# Side-chain swaps in a minibinder against a SnoaL-like protein

The target is a bacterial SnoaL-like domain-containing protein.

Target sequence: MDIKSFISDWISLSNAFDTNKYLQKYNPDAILDDPSVGRKFIGHAGIKDYFTSYFIGYNTHTRLIKLDINNNEAHLEVEFTGEFPERKTGGIFDMTFKDGKIATVKADLI

Starting minibinder sequence: MSIAELVEEAIRIAEENLEGPEKGVVLHFLKRNLRLLRADPGREARERLKRAARDILEMAEKTGDTSEGMREFRRVLKELIEKLSQ

Co-folded model of the target and the binder:
């Protein structure tokens, strides 16, 4: 798969708040782990809860700062802007892929 | 209480009393600001913390939560903002 194009599309869907298409970028059993929130979000239902809560809920937009791809894995450094305190914060995503979709995500704020 | 001690107190109260998505957001910004303040204690860090504290206080006031823990949380944030305004 073309991970760079996949990530570009994933960010575009996130910024459009297109929940259904955003969820289709993930395997049905994908796991999102965000230590800054202190829990894991399992499958499309869990990831929808995460997206609704922290992206739609705060009008959060993502800007890609750096993308490192190695051995079918991606490390993203991003900037978030939204209706949360200070309106701006940095973040990371570490992703693995299976069958052309996201299998795992470790998200963290910096 | 020092500024850092007030931030630590706010974190403790948030951990014990906040629920839902707001908890993670509040804790992130309090912890980040404490870290930045300790790394470079100066005007920039204090202004950033003051802005964050004001935003968090606004979030807390919008909940309408009158519990003892939330009243104490708002009180600590107000004291923090006042001290940062001196």
């Amino acid at each position: 798969m073309d991970i760079k194009s996949f990530i570009s599309d994933w960010i575009s869907l996130s910024n459009a708040f297109d929940t259904n298409k955003y969820l289709q970028k993930y395997n049905p059993d994908a796991i999102l782990d965000d230590p800054s929130v202190g829990r894991k979000f399992i499958g499309h239902a869990g990831i929808k809860d995460y997206f609704t809560s922290y992206f739609i809920g705060y009008n959060t937009h993502t800007r890609l700062i750096k993308l490192d791809i190695n051995n079918n894995e991606a490390h993203l450094e991003v900037e978030f802007t939204g209706e949360f305190p200070e309106r701006k914060t940095g973040g990371i995503f570490d992703m693995t892929f299976k069958d052309g979709k996201i299998a795992t995500v470790k998200a963290d704020l910096i | 209480m020092s500024i850092a001690e007030l931030v630590e107190e706010a974190i403790r109260i948030a951990e014990e009393n906040l629920e839902g998505p707001e908890k993670g957001v509040v804790l992130h910004f309090l912890k980040r600001n404490l870290r930045l303040l300790r790394a470079d204690p100066g005007r920039e860090a204090r202004e950033r913390l003051k802005r964050a504290a004001r935003d968090i206080l606004e979030m807390a006031e919008k909940t309408g939560d009158t519990s003892e823990g939330m009243r104490e949380f708002r009180r600590v944030l107000k004291e923090l903002i006042e001290k940062l305004s001196q």

All structures and binding outcomes described here are computed predictions, not measurements.

## Design 1: F29R

The swap F29R, in helix 2 of the binder, scores far below the starting design. F29 rests against target residues F84, P85 and E86, which lie in a loop, and T89, which lies in a strand. With arginine in its place, the binder can no longer be positioned reliably on the target.

A phenyl ring offers a broad nonpolar face to the rings of F84 and P85. Arginine is flexible and ends in a charge that is costly to bury, so it probably cannot reproduce that packing, even with the acidic E86 nearby. The starting design remains the current lead.

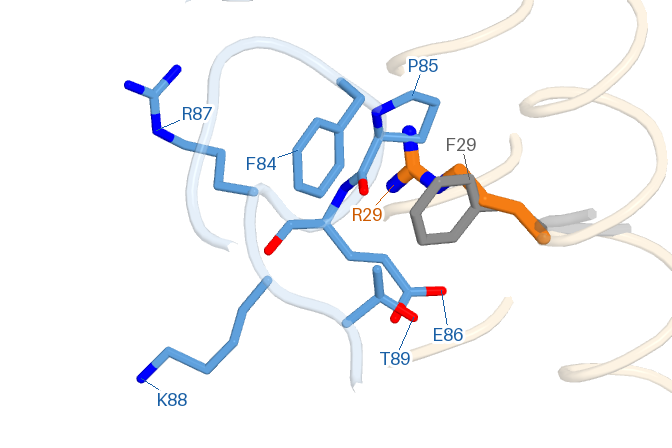
F29R is laid onto the earlier design's pose, with the old side chain in gray, the new one in orange and target residues, including F84, P85, E86 and T89, in blue. Dashes in these pictures mark polar contacts in a single prediction; some don't hold up in repeat predictions, and the text doesn't count them.

## Design 2: A52S

With A52S, in binder helix 3, the modelled interface improves greatly. A52 touches the target's E86, but its methyl group has no way to hydrogen-bond. S52 keeps the contact and adds a hydrogen bond to the same glutamate.

A carboxylate that loses water on entering an interface needs replacement partners. Serine supplies one while adding only a single oxygen atom, which likely explains how so small a swap has so large an effect. The A52S design becomes the current lead.

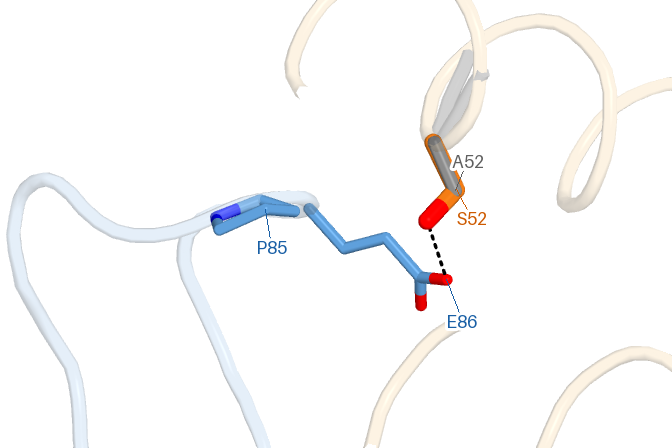
The A52S swap is shown with target residues P85 and E86.

## Design 3: F29R on the A52S background

F29R, now made alongside S52, is predicted to diminish binding sharply relative to the current lead. The swap again removes the ring that lies against target F84, P85, E86 and T89, and again no dependable binding arrangement emerges.

The hydrogen bond from S52 apparently cannot make up for the missing aromatic packing, which suggests that the two binder positions do different jobs. F29 stays.

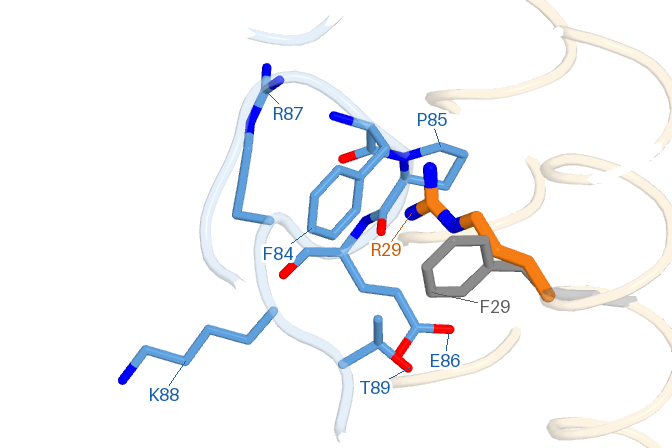
F29R is superimposed on the earlier design's pose beside target residues F84 through T89.

## Design 4: N33K

Predicted affinity is much lower with N33K, in binder helix 2. N33 forms a hydrogen bond to the target's E86, and K33 turns this into a salt bridge. However, the binder's R32 loses its own salt bridge to E86, F29 loses contact with that glutamate, and P21 comes away from target Y54. In exchange, binder H28 touches and hydrogen-bonds to target S36, and R32 bonds to the backbone of target L109.

The longer lysine seems to compete with R32 and shift the helix along the target. A new salt bridge has to be weighed against the contacts it displaces. The current lead keeps N33.

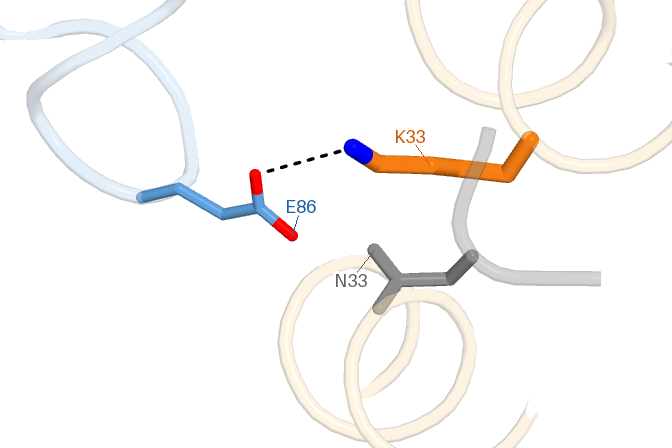
The N33K swap appears next to target residue E86.

## Design 5: D55N

The modelled interface deteriorates markedly with D55N, in binder helix 3. D55 sits against target P85 and hydrogen-bonds to the backbone of E86. N55 still touches P85, but bonds to the backbone of P85 instead, and also meets target R87 through packing and a hydrogen bond.

Elsewhere, binder H28 gains contact with target S36 and F29 with target L109, while binder R48 and S52 both stop packing against E86. Although asparagine is nearly the same shape as aspartate, its different hydrogen-bonding pattern may loosen the fit around E86. The swap is dropped.

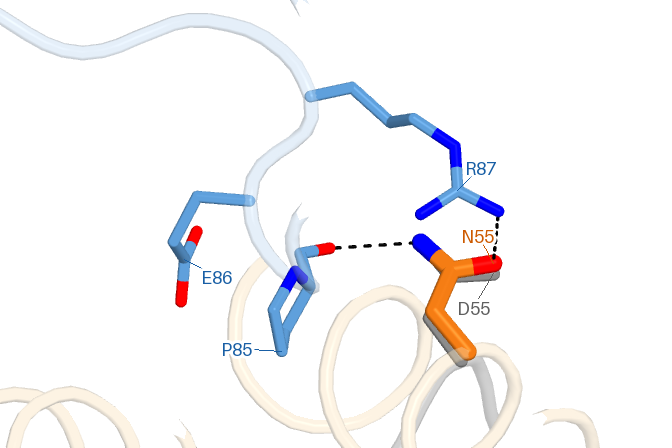
The D55N swap is drawn with target residues P85, E86 and R87.

## Design 6: I56W

I56W, in binder helix 3, is predicted to be very harmful. I56 is one of several binder residues gathered around target P85, together with V25, F29, D55 and M59. The tryptophan variant yields no trustworthy model of the complex.

Both side chains are hydrophobic, so size and shape are the likely problem. A rigid indole needs much more room than isoleucine, and the space around this proline is already well occupied. I56 is retained.

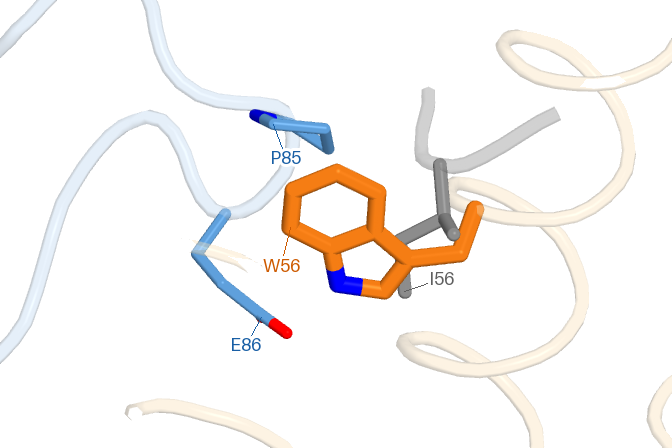
A close-up shows I56W with target residues P85 and E86.

## Design 7: R32M

The design carrying R32M, in binder helix 2, scores far below the current lead. R32 links two parts of the target, making a salt bridge with E86 and a hydrogen bond to the backbone of I110. With M32, the placement of the binder becomes uncertain.

Methionine preserves much of arginine's length and flexibility, but has neither its charge nor its hydrogen-bond donors. The guanidinium group therefore appears to be what matters at this position, and R32 stays.

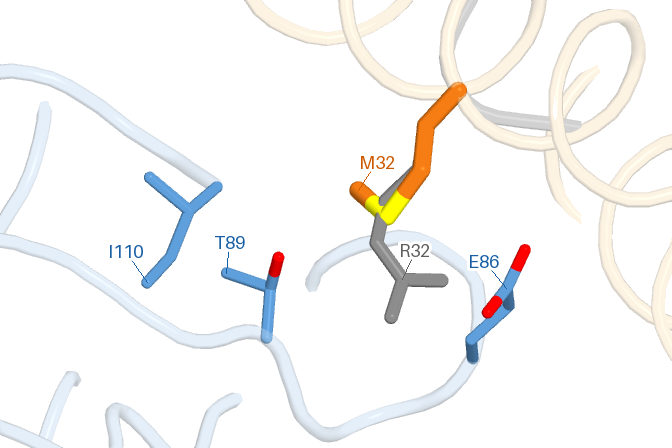
R32M is overlaid on the earlier design's pose with target residues E86, T89 and I110.

## Design 8: S52D

Swapping the binder's serine for aspartate, S52D, is predicted to diminish binding severely. S52 both touches and hydrogen-bonds to target E86, whereas the D52 variant finds no convincing position on the target.

Aspartate replaces a hydrogen-bond donor with a larger, negatively charged group next to another carboxylate. The three residues seen here fit a simple interpretation: alanine is accommodated, serine gives E86 a partner, and aspartate repels or crowds it. S52 is carried forward.

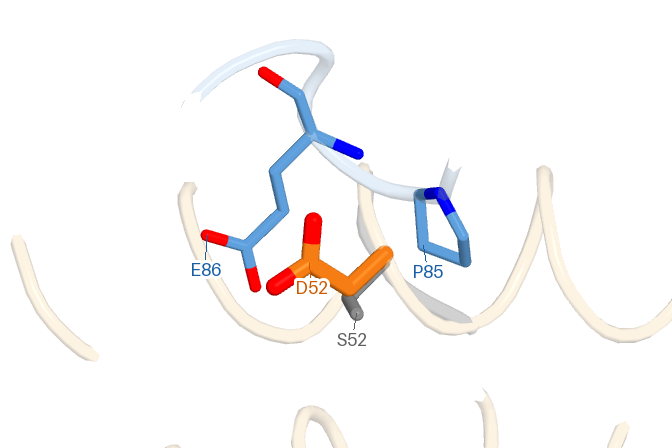
S52D is placed on the earlier design's pose near target residues P85 and E86.

## Design 9: F29S

With F29S in the binder, predicted affinity is far lower than for the current lead. Serine is too short to cover the surface that F29 spans across target F84, P85, E86 and T89, and the complex cannot be modelled with any certainty.

A long charged residue and a small polar one have now fared similarly at this position. Both lack the large nonpolar ring, so its loss is the likeliest common cause. The current lead is unchanged.

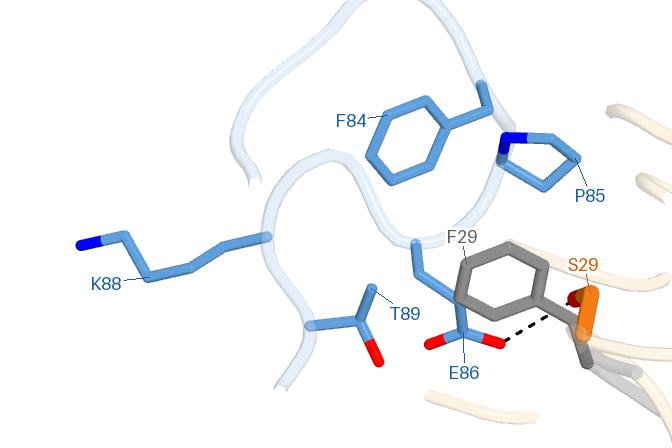
The F29S swap is shown among target residues F84, P85, E86, K88 and T89.

## Design 10: G24A

G24A, in binder helix 2, is predicted to boost binding. G24 only grazes the target loop residues S36 and V37. The methyl group of A24 settles against V37 and also reaches Y54, on a target helix.

This looks like a small gap being filled by a nonpolar group of suitable size. Alanine also favors helical structure more than glycine does, so it may steady helix 2 as well. The swap is kept, making G24A/A52S the current lead.

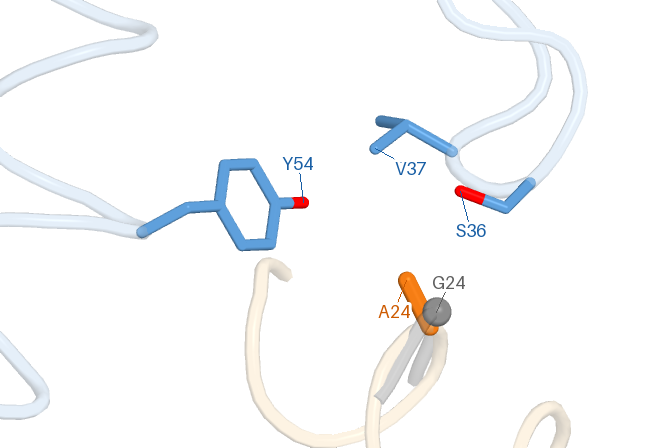
The G24A swap is pictured with target residues S36, V37 and Y54.

## Design 11: N33H

When the binder takes the swap N33H, the modelled interface deteriorates substantially. H33 hydrogen-bonds to target E86, as N33 does, and the only contact lost is that between binder R48 and E86.

So modest a change in contacts does not fully explain the size of the drop. Histidine and lysine are both larger than asparagine, which hints that position 33 needs a compact partner for E86. N33 remains in place.

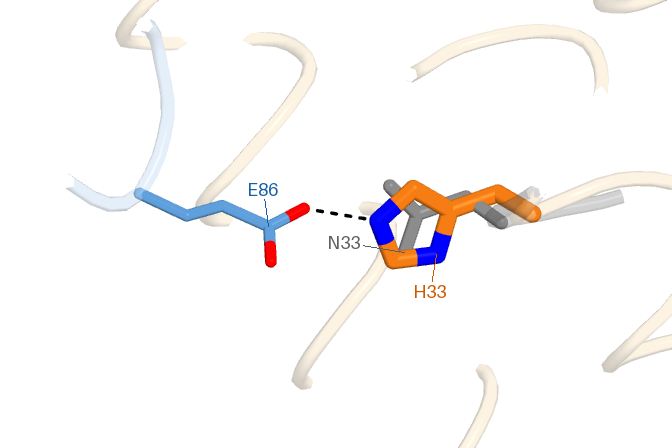
A close-up shows N33H beside target residue E86.

## Design 12: R48F

R48F, in binder helix 3, is predicted to be strongly harmful. In the current lead, R48 lies against target E86 without forming a salt bridge. Phenylalanine leaves the binder without a well-defined place on the target.

The swap removes a positive charge and also replaces a pliable chain with a wide, stiff ring. Either could matter beside a glutamate, and this design alone cannot separate them. It is set aside.

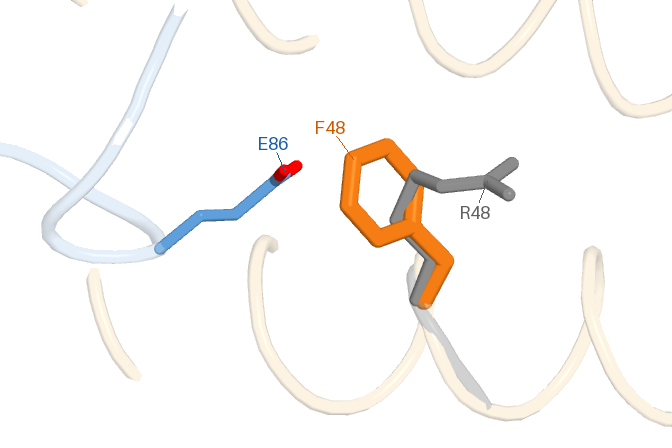
R48F is mapped onto the earlier design's pose next to target residue E86.

## Design 13: R48M

R48M, at the same binder position, is predicted to be harmless, scoring about level with the current lead. M48 leans on target E86 much as R48 does.

Because methionine is uncharged, the positive charge seems dispensable here, and the trouble with phenylalanine is more plausibly its shape. Compare binder R32, where the same swap removes a salt bridge and a hydrogen bond: two arginines beside one glutamate can have quite different roles. With nothing gained, the current lead keeps R48.

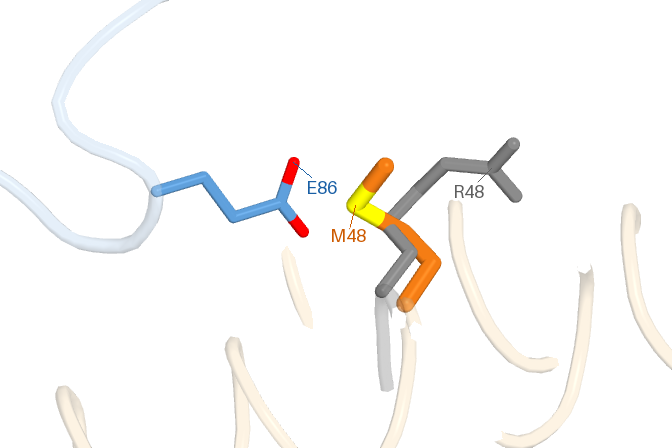
The R48M swap is drawn alongside target residue E86.

## Design 14: R51V

Predicted affinity is higher with R51V, in binder helix 3. R51 makes no consistent contact with the target, while the shorter V51 fits against target E86.

Arginine might seem the natural partner for a glutamate, but glutamate also has methylene groups that a nonpolar side chain can cover. Valine probably offers such a surface while having little flexibility to lose on binding. The swap is carried forward, and G24A/R51V/A52S is the current lead.

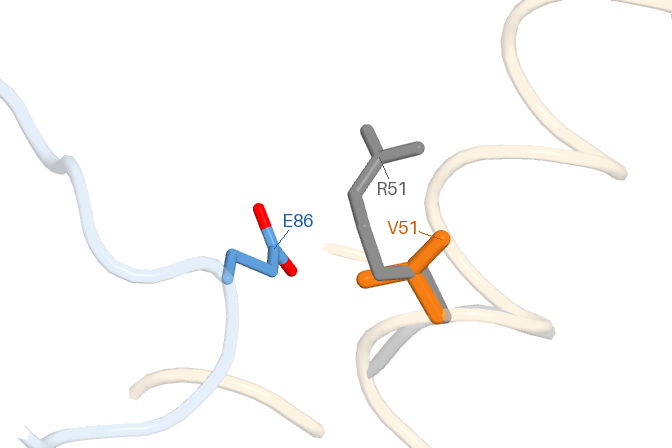
The R51V swap is shown with target residue E86.

## Design 15: P21D

The swap P21D, near the beginning of binder helix 2, scores far below the current lead. P21 nestles against S53 and Y54 on a target helix. With aspartate there, no reliable complex is predicted.

Proline rings often pack well against aromatic side chains, and they also restrict the backbone. Aspartate gives up both features and brings a charge that prefers to stay in water, any of which could account for the result. P21 is retained.

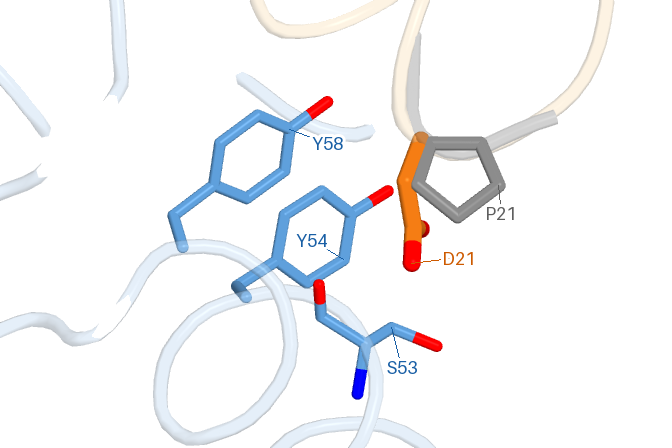
P21D is laid over the earlier design's pose with target residues S53, Y54 and Y58.

## Design 16: L36K

L36K, in binder helix 2, leaves predicted affinity essentially unchanged. Neither leucine nor lysine at this position keeps up a contact with the target.

Binder R48 does gain a salt bridge to target E86 in this model, without an overall benefit. That agrees with R48M in suggesting that charge at position 48 counts for little. The swap is not adopted.

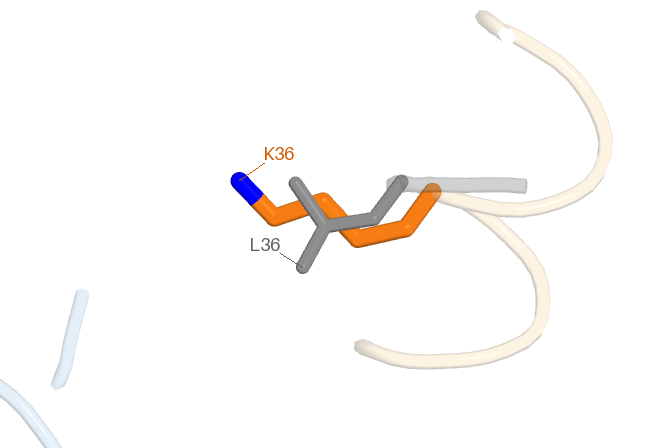
The L36K swap is shown with no target residue near enough to be drawn.

## The final design: G24A/R51V/A52S

The best design of the series carries G24A/R51V/A52S. It scores far above the starting design, and its interface is predicted with confidence.

Final sequence: MSIAELVEEAIRIAEENLEGPEKAVVLHFLKRNLRLLRADPGREARERLKVSARDILEMAEKTGDTSEGMREFRRVLKELIEKLSQ

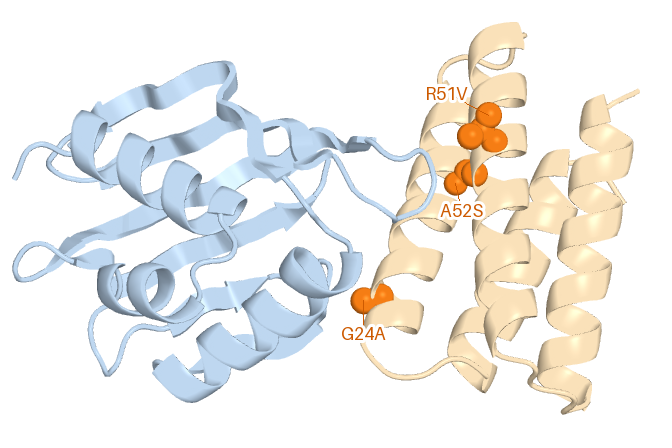
The whole final complex is shown with the target in pale blue, the binder in pale orange and the side chains of G24A/R51V/A52S as orange spheres.

## What this target wants from a binder

The predictions favor a binder that closely surrounds the target's loop residues P85 and E86. Around P85, they favor nonpolar packing from binder V25, F29, I56 and M59, with an aromatic ring at 29 and moderate bulk at 56. V25 and M59 are never varied, so their roles rest on modelled contacts alone. At neighboring position 55, aspartate is preferred to asparagine.

Around target E86, the favored binder residues are arginine at 32 for a salt bridge, and compact, neutral hydrogen-bond donors at 33 and 52, namely asparagine and serine. Valine at 51 and a flexible chain at 48, either arginine or methionine, complete the packing.

Near target Y54, the models prefer small nonpolar binder residues, proline at 21 and alanine at 24. Binder H28, also unvaried, adds contacts with the target's strand residues T89 and L109.

The predictions argue against losing the ring at binder position 29 or the guanidinium at 32, placing aspartate at 21 or 52, enlarging 33, and putting bulky aromatics at 48 or 56. They favor small side chains that add a contact while leaving the existing ones intact.